# Tuning an antibody Fv against a YCII-related domain

The surface this Fv covers runs from a helix, through a short loop, into a strand, with a second helix at the edge. It belongs to a YCII-related domain-containing protein from Alphaproteobacteria. Nothing here is measured: the structures are predictions, and every binding outcome is inferred from them.

Target: MAKFVLTFEDARQPNSPEAGQQQMSDYRDWLAGLGDMLVMRQLVSPQTRVVTDQGVRDAGPGGIMGFLKIEAENMEAAIAFAQQWPFLAMGTMRVAEAMDVPT

Starting Fv: VH: QVQLVQSGAEVKKPGSSVKVSCKASGYTLDLNRANWVRQAPGQGLEWMGRVNSDVDLEDYAEKFKKRVTITADKSTSTAYMELSSLRSEDTAVYYCARYAKGSPALAYWGQGTLVTVSS VL: EIVLTQSPDFQSVTPKEKVTITCSANSALRNLYWYQQKPDQSPKLWVHGVSNLASGVPSRFSGSGSGTDFTLTINSLEAEDAATYYCHHTQKLPLTFGGGTKVEIK

Co-folded model of the target and the binder:
């Protein structure tokens, strides 16, 4: 078992309060399927700021919407779970293996 | 060897509340990630809800949502299920269940707690 | 809500004969779990991930299926296998169980 960080980027807002409620329901269903695999989760506000040596700007579409940390057998298993994310038609998920940092 | 040990049987009157406890008697599994399942006499298994306090998740079956509270105390490795406004149809055995580590499978089950609701 | 329908509700089977229990879902499942419960006992995880036997489960048991249709099979029934078997899913809230199949020795 290894740990993975999954980050969400969302390109579209829901068209109505009902669509927003359905998206949260689909998200909770997706999370429920992890059981004990789910280690950490965080949603963030839709506004992403980008900081470089040139200054500070808004990210525009495709900003960070949140992340999970999960436990999975390998990268292929983590990707298989990410492929079940209900919003892939409107957003993107990045999957990265977590490193153990020596002390 | 992990075992889940639940509080003892209770007899309750309609309209009252019951709080059932569930404690791990073994090692490394905590119960801040617990599910509760009940079984009425002669009936099947009915999922009531679950908690995952590590990620601030609570999910309840709609049938119980207004009457059940599932909590966990991480320091004592103990989970609780409180059911209020009891009725005779709430007479059942109540089980706590815990995921296998890193899995959605419910591998560890308590012995069950009989709650009898009668006037 | 995902509804799991088990069949049969009950079967009485001669020792050493094959037992087949089915579980049908009203929508496609990626995984399915089976639990064994004997009278006055807690459920025990029996099969996980459709076909993987839990620790200590005899090899006469097997799980199979995909999509909406799943099967638990006992190749040669032993007396200790008399129990009620439940299917279960974790794909969508609420995390429902099937209605159960009671297996008895004839």
């Amino acid at each position: 078992m290894a740990k993975f960080v999954l980050t969400f980027e969302d390109a579209r807002q829901p068209n109505s309060p009902e669509a927003g409620q359905q998206q949260m329901s689909d998200y909770r269903d997706w999370l429920a399927g992890l059981g004990d695999m789910l280690v950490m989760r965080q949603l963030v506000s839709p506004q992403t700021r980008v900081v470089t040596d040139q200054g500070v700007r808004d990210a525009g579409p495709g900003g960070i919407m949140g992340f999970l940390k999960i436990e999975a057998e390998n990268m292929e298993a983590a990707i298989a779970f990410a492929q079940q994310w209900p919003f892939l038609a409107m957003g993107t998920m990045r999957v990265a293996e977590a490193m153990d940092v020596p002390t | 060897q992990v075992q889940l040990v639940q509080s003892g049987a209770e007899v309750k009157k309609p309209g009252s509340s019951v709080k059932v406890s569930c404690k791990a008697s073994g090692y490394t599994l905590d119960l801040n990630r617990a599910n509760w399942v009940r079984q009425a006499p002669g009936q099947g298994l009915e999922w009531m809800g679950r908690v995952n306090s590590d990620v601030d998740l609570e999910d309840y079956a709609e049938k119980f949502k207004k009457r059940v509270t599932i909590t966990a105390d991480k320091s004592t490795s103990t989970a609780y299920m409180e059911l209020s406004s009891l009725r005779s149809e709430d007479t059942a055995v109540y089980y706590c269940a815990r995921y296998a580590k890193g899995s959605p499978a419910l591998a560890y089950w308590g012995q069950g707690t009989l709650v009898t609701v009668s006037s | 809500e995902i509804v799991l329908t088990q069949s049969p509700d009950f079967q009485s089977v001669t020792p050493k004969e094959k037992v087949t229990i089915t579980c049908s879902a009203n929508s496609a499942l990626r995984n399915l779990y089976w639990y064994q419960q004997k009278p006055d006992q807690s459920p025990k995880l029996w099969v996980h991930g459709v076909s993987n036997l839990a620790s200590g489960v005899p090899s006469r048991f097997s799980g199979s299926g995909s999509g909406t249709d799943f099967t638990l099979t006992i190749n040669s029934l032993e007396a200790e296998d008399a129990a009620t078997y439940y299917c279960h899913h974790t794909q969508k809230l609420p995390l429902t169980f099937g209605g159960g199949t009671k297996v008895e020795i004839k």

Numbering is sequential along each chain, rather than by an antibody scheme. Binder residues carry VH or VL, and unprefixed residues belong to the target. Initially, CDR-L3 lies against the helix around Ala32, CDR-H1 and CDR-H3 converge on Asp36 in the loop, and CDR-H2 reaches Arg41 on the strand. Each design is compared with the incumbent, the best sequence so far.

## The Asp36 loop and its flanks

Design 1 evaluates VH Leu57Asn + VH Gly102Ala + VL Thr90Ile, which is predicted to hurt binding badly. In the incumbent, VH Leu57 rests against Leu31 and Arg41, VH Gly102 hydrogen-bonds to Asp36 through its backbone, and VL Thr90 grazes Ala32 and Gly33. The variant cannot be placed reliably, so its contacts are unknown. Losing the greasy leucine is one possible cause.

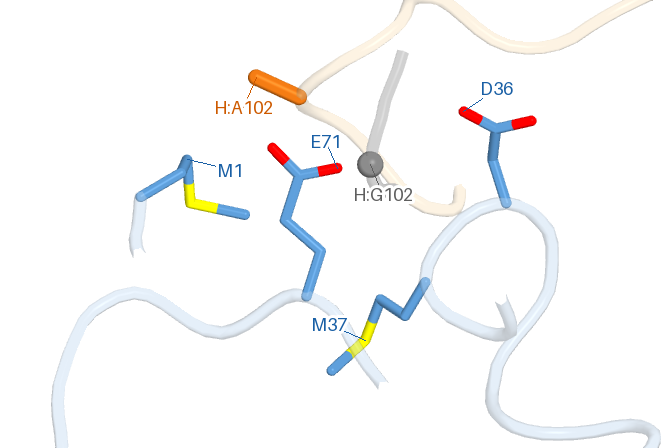
VH Gly102Ala overlaid on the earlier pose near Met1, Asp36, Met37 and Glu71, with the old side chain gray, the new one orange and target residues blue. Dashes in these pictures mark polar contacts in a single prediction; the text goes by what most predictions agree on, which may be fewer bonds.

Design 2 is VH Arg33Ile, which according to the structural model sharply decreases binding. The CDR-H1 arginine forms a salt bridge with Asp36 and hydrogen-bonds to the backbone of Asp36 and Leu38. An isoleucine side chain can do neither, which probably explains why no dependable complex emerges.

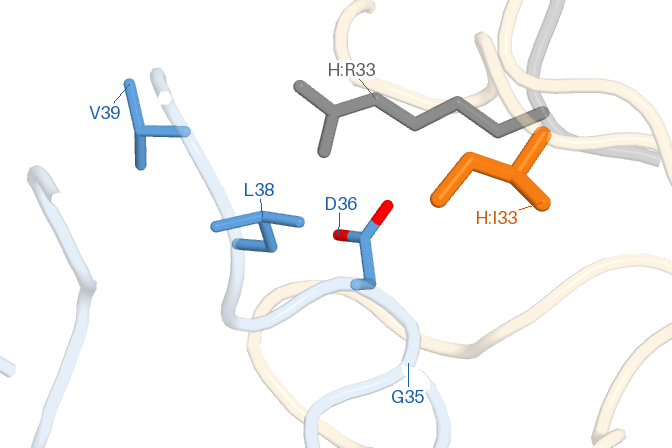
VH Arg33Ile overlaid on the earlier pose, beside Gly35, Asp36, Leu38 and Val39.

## CDR-L3 and the Ala32 helix

In design 3, predicted affinity following VL Thr90Gln + VL Lys92Ile + VL Leu93Trp turns out much lower. VL Thr90 is peripheral, but VL Lys92 lies against Asp29, and VL Leu93 covers Arg28 and Ala32 while its backbone bonds to Asp29. The variant has no reliable placement. Removing a positive charge near an aspartate or crowding the helix could each be responsible.

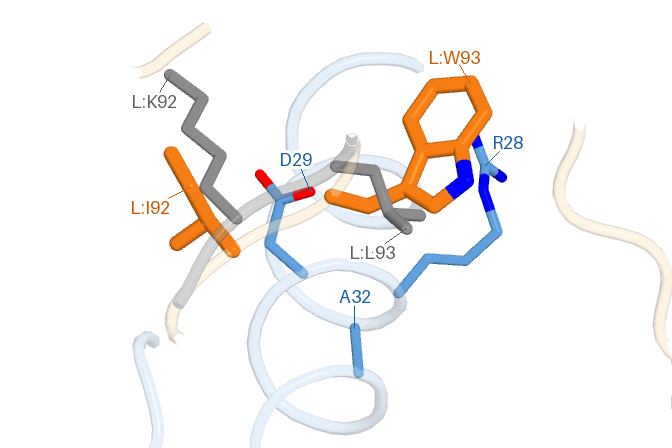
VL Leu93Trp and VL Lys92Ile overlaid on the earlier pose, with Arg28, Asp29 and Ala32.

With design 4, VL Leu95Trp, the modelled association seems to improve. The leucine only brushes Ala32, whereas the tryptophan sits firmly against it. Alanine's small side chain leaves room for a partner, and the broad indole plausibly fills that space. This becomes the incumbent.

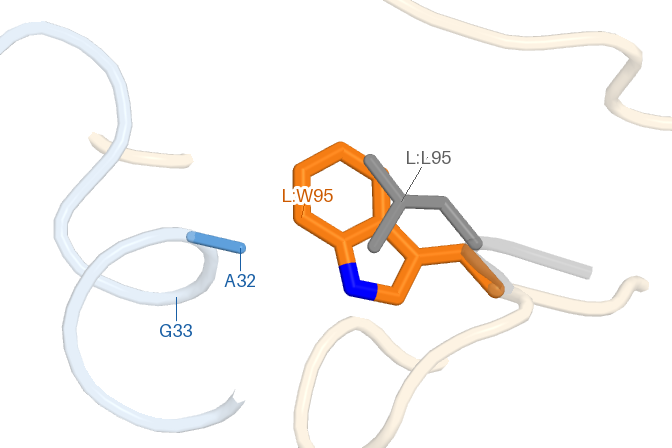
VL Leu95Trp beside Ala32 and Gly33.

## CDR-H2 and the strand

In simulations of design 5, the VH Leu57Lys variant is predicted to bind far less favorably than the incumbent. The leucine's contacts with Leu31 and Arg41 give way to an unresolved binding mode. Lysine would put a positive charge beside an arginine and offer Leu31 a poorer hydrophobic partner, either of which could explain the loss.

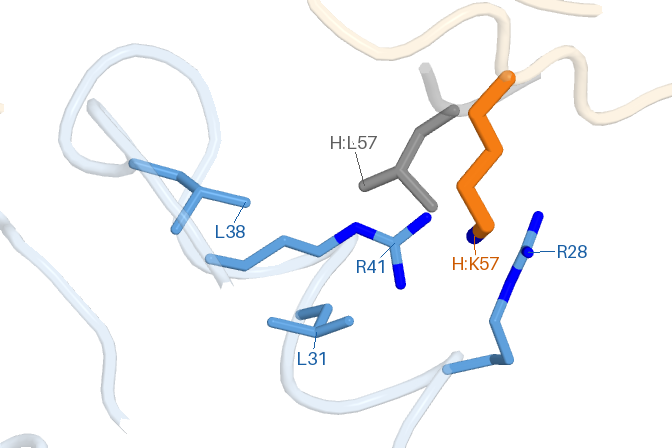
VH Leu57Lys overlaid on the earlier pose, among Arg28, Leu31, Leu38 and Arg41.

Design 6 tests VH Arg50Ile + VH Val55Tyr + VH Ala100His + VH Lys101Asn, which greatly hurts predicted binding. In the incumbent, VH Arg50 touches Ala32, and VH Val55 nestles against Leu38, Met40 and Arg41, with a backbone hydrogen bond to Arg41. VH Ala100 and VH Lys101 skim Asp36, the lysine also Glu71. No trustworthy pose remains. Tyrosine may be too large for the valine's site, but the mutations cannot be separated.

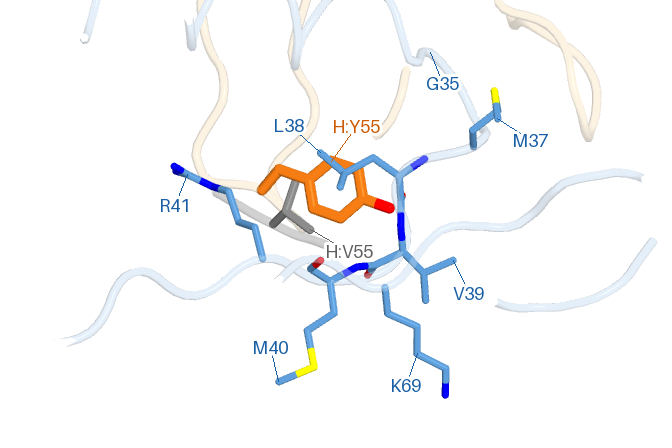
VH Val55Tyr overlaid on the earlier pose, near Leu38, Val39, Met40 and Arg41.

## Around Asp36, Gly33 and Gln84

According to the model, design 7, VH Arg33Lys + VL Arg30His + VL Val50Thr, leaves binding essentially unaffected. Lysine keeps the arginine's salt bridge and its bonds to the Asp36 and Leu38 backbone, and also leans on Asp36. VL His30 meets Gln84 as the arginine does, and VL position 50 makes no steady contact either way. Set beside design 2, this suggests that VH position 33 needs a positive hydrogen-bond donor, though not necessarily arginine. The incumbent stays.

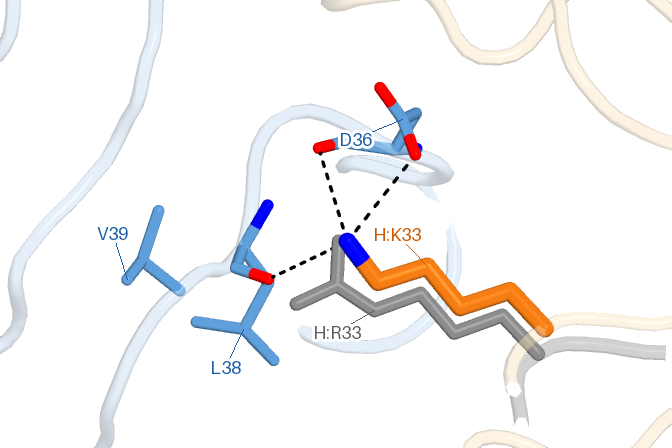
VH Arg33Lys with Asp36, Leu38 and Val39.

In design 8, computed affinity following VH Asp30Asn + VL Asn52Thr + VL Ala54Glu + VL Trp95Leu turns out lower. The first three positions have no persistent target contact before or after. The last mutation undoes design 4 and reduces the Ala32 contact to a graze, making it the likeliest cause.

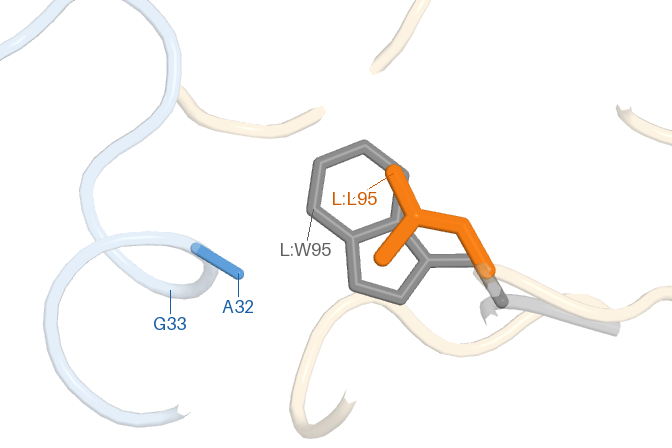
VL Trp95Leu beside Ala32 and Gly33.

With design 9, VH Arg33Lys + VL Arg30His + VL Val50Thr + VL Thr90Ile, the predicted association seems to improve. This is design 7 plus VL Thr90Ile, so the isoleucine appears to make the difference in this background. The contacts do not show why, since it only grazes Gly33, as threonine does. VH Lys33 keeps the salt bridge but here lacks the bonds to the target backbone. VL His30 still meets Gln84, and VL Thr50 stays out of contact. All four mutations carry forward.

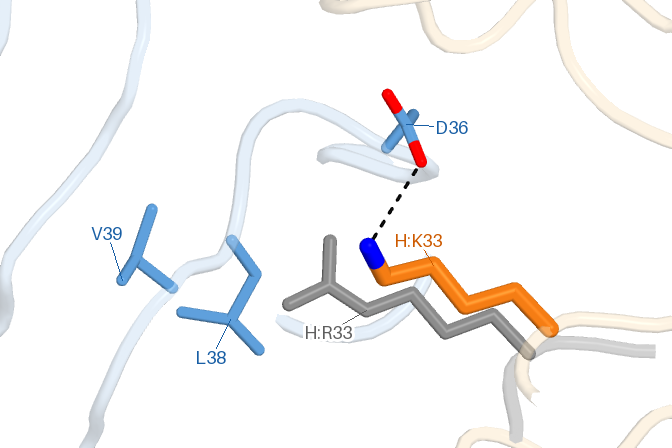
VH Arg33Lys near Asp36, Leu38 and Val39.

## The heavy chain along the loop and strand

In simulations of design 10, the VH Val55Phe + VH Leu57Glu + VH Lys101Arg + VH Gly102Tyr variant is predicted to bind less favorably than the incumbent. VH Glu57 gains a salt bridge to Arg41 but gives up the leucine's packing, and VH Tyr102 reaches Met1 and Glu71 while keeping its backbone bond to Asp36. VH Arg101 remains marginal. VH Phe55 touches the same residues as valine, yet both it and VH Asp56 lose their backbone bonds to Arg41. The new contacts apparently do not repay those losses.

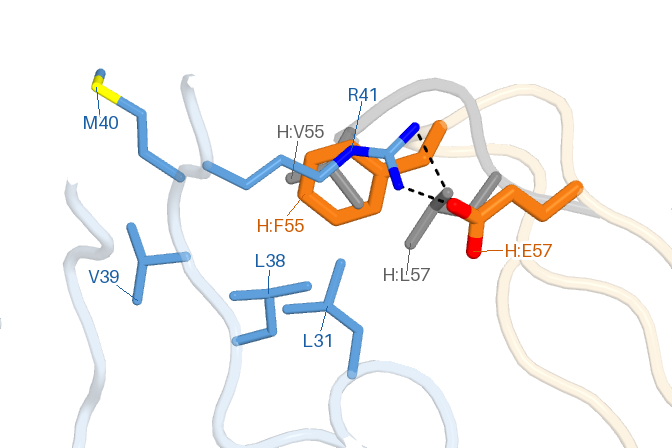
VH Val55Phe and VH Leu57Glu with Leu31, Leu38, Met40 and Arg41.

Design 11 evaluates VH Asn52Asp + VH Leu106Ile + VL Asn52Lys, which is predicted to help binding. VH position 52 brushes Gly35 and Leu38 as either residue, and the other two make no steady contact. The changes appear elsewhere: VH Lys33 regains its bond to the Leu38 backbone but loses the Asp36 salt bridge, and VH Pro104 settles against Met37. The effect may be indirect, and no single mutation can take the credit. This is the new incumbent.

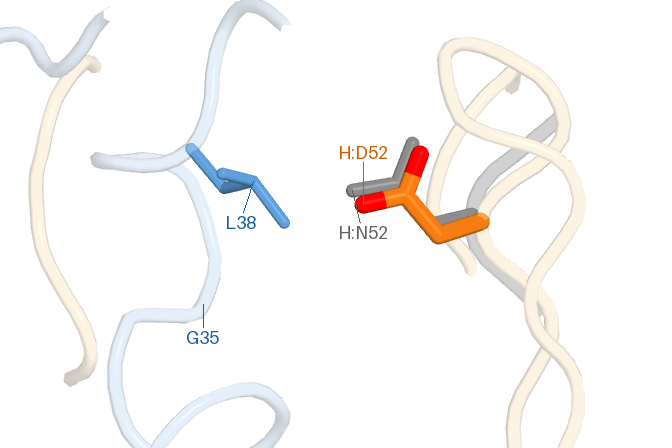
VH Asn52Asp beside Gly35 and Leu38.

## Where both chains meet the helix and loop

According to the model, design 12, VH Arg50Asn + VH Asp56Glu + VH Leu57Ile + VL Leu93Tyr, strongly decreases binding. The shorter VH Asn50 loses Ala32, and VH Ile57 keeps Leu31 but trades Arg41 for Ala32. VH Glu56 and VL Tyr93 preserve their predecessors' contacts. Elsewhere, VH Val55 stops packing against Arg41 and VH Lys33 loses its Leu38 bond, suggesting a loosened heavy-chain fit.

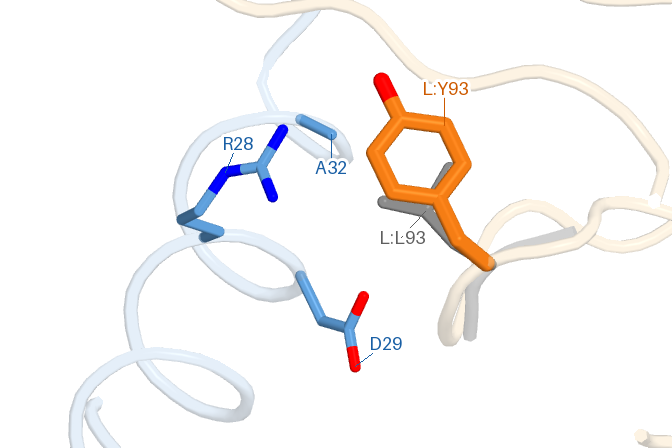
VL Leu93Tyr with Arg28, Asp29 and Ala32.

In design 13, predicted affinity following VH Ser103Ala + VH Pro104Ala + VL Leu93Ala turns out far lower. VH Ala103 keeps the backbone-to-backbone bond with Asp36, which needs no serine hydroxyl. VH Ala104, however, loses Met37 and only skims Gly33 to Gly35, while VL Ala93 loses both the Ala32 packing and the Asp29 hydrogen bond. VH Leu57 picks up Arg28, apparently too little to offset the lost hydrophobic surface and perhaps the proline's rigidity.

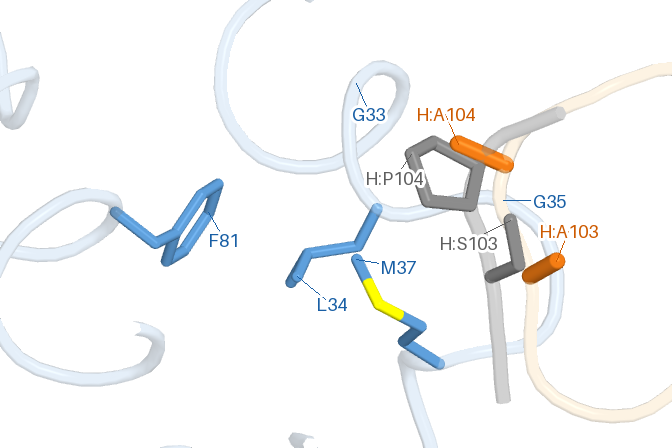
VH Ser103Ala and VH Pro104Ala near Gly33, Leu34, Gly35, Met37 and Phe81.

With design 14, VH Lys33Asp + VH Val55Trp + VH Arg98Asn + VH Tyr99Thr, the modelled association seems to deteriorate severely. The incumbent surrounds Asp36 with VH Lys33, a salt bridge from VH Arg98, and VH Tyr99, which also covers Gly35. The variant removes both positive charges, adds a negative one and replaces the compact valine at the strand with a bulky ring. Repulsion and crowding are both plausible, but there is no credible pose to inspect.

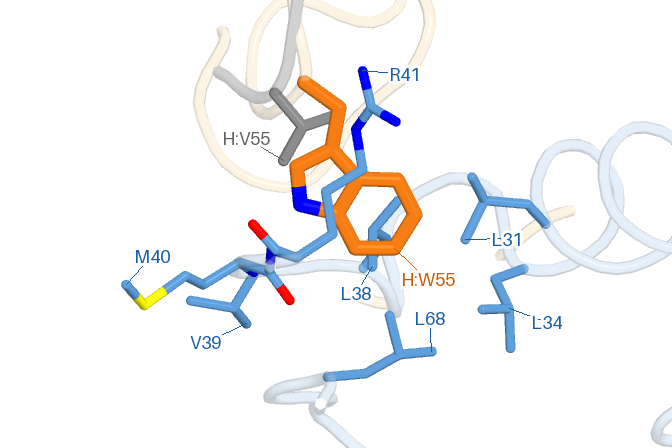
VH Val55Trp overlaid on the earlier pose, near Leu31, Leu38, Met40 and Arg41.

## CDR-H3 and the surrounding positions

In simulations of design 15, the VH Leu31Met + VL Leu32Val + VL Ser51Thr variant is predicted to bind about as favorably as the incumbent. These conservative swaps make no lasting target contact before or after, which fits the flat result. None is kept.

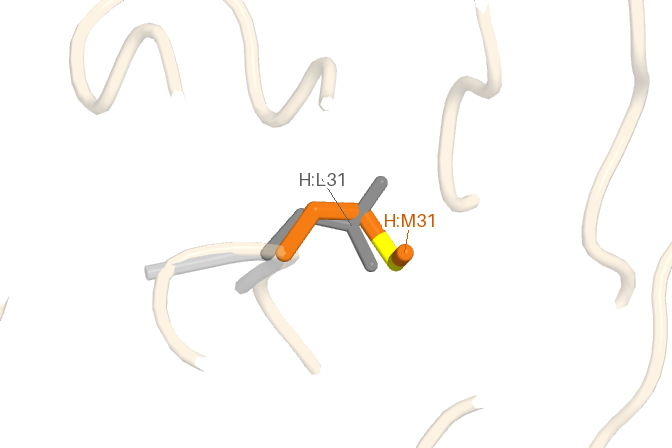
VH Leu31Met, with no target residue close enough to draw.

Design 16 tests VH Arg50Lys + VH Arg98Leu + VH Ser103Glu + VL Ile90Val, which hurts predicted binding. The contacts at VH 50, VH 103 and VL 90 persist, but VH Leu98 cannot replace the arginine's salt bridge, and VH Asp30 now lies close to the like-charged Asp36. Poorer electrostatics probably outweigh a new backbone bond from VH Glu58 to Arg28 and a contact between VH Pro104 and Phe81.

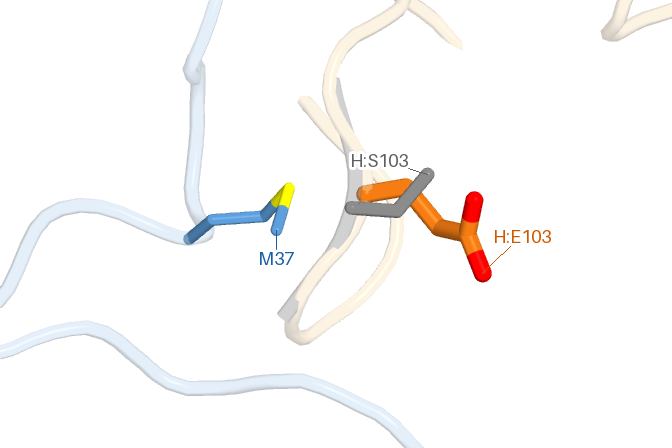
VH Ser103Glu beside Met37.

According to the model, design 17, VH Asp30Thr + VH Leu31Met + VH Ser53Ala + VL Ala54Val, leaves binding about the same. None of these positions holds a steady contact in either version. VH Leu57 and the VH Glu58 backbone both pick up Arg28 without evident benefit, so the incumbent stays.

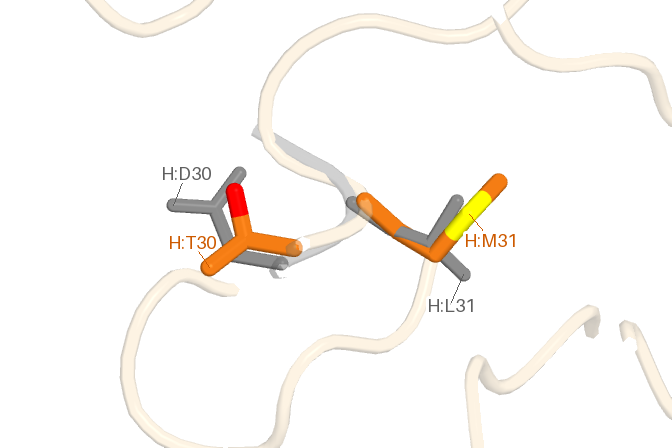
VH Asp30Thr and VH Leu31Met, with no target residue near enough to show.

## What this surface asks of a binder

The best overall is design 11, which is predicted to bind far better than the start and has a confidently modelled interface. It carries VH Arg33Lys + VH Asn52Asp + VH Leu106Ile + VL Arg30His + VL Val50Thr + VL Asn52Lys + VL Thr90Ile + VL Leu95Trp.

Final Fv: VH: QVQLVQSGAEVKKPGSSVKVSCKASGYTLDLNKANWVRQAPGQGLEWMGRVDSDVDLEDYAEKFKKRVTITADKSTSTAYMELSSLRSEDTAVYYCARYAKGSPAIAYWGQGTLVTVSS VL: EIVLTQSPDFQSVTPKEKVTITCSANSALHNLYWYQQKPDQSPKLWVHGTSKLASGVPSRFSGSGSGTDFTLTINSLEAEDAATYYCHHIQKLPWTFGGGTKVEIK

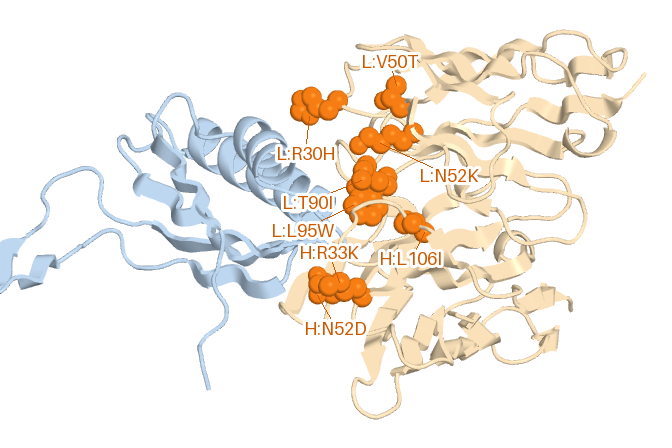
The final complex, with the target pale blue, the binder pale orange and side chains that differ from the start as orange spheres.

At the Asp36 loop, the predictions favor positive side chains: lysine or arginine at VH 33, and arginine at VH 98 for the salt bridge. VH Tyr99 and VH Pro104 supply packing, while VH 102 and VH 103 bond through their backbones.

Toward the strand, they favor compact hydrophobic residues, VH Val55 and VH Leu57, with the backbones of VH 55 and VH 56 bonded to Arg41. On the helix, they favor the broad VL Trp95 against Ala32, alongside VL Leu93 and a long side chain at VH 50. VL Lys92 sits by Asp29, VL Ile90 is preferred for unclear reasons, and Gln84 accepts histidine or arginine at VL 30.

The clearest things to avoid, each predicted to be costly alone, are isoleucine at VH 33 and lysine at VH 57. Aromatics at VH 55, loss of VH Arg98 and replacement of VL Leu93 also appear only in designs predicted to bind worse, though always alongside other mutations.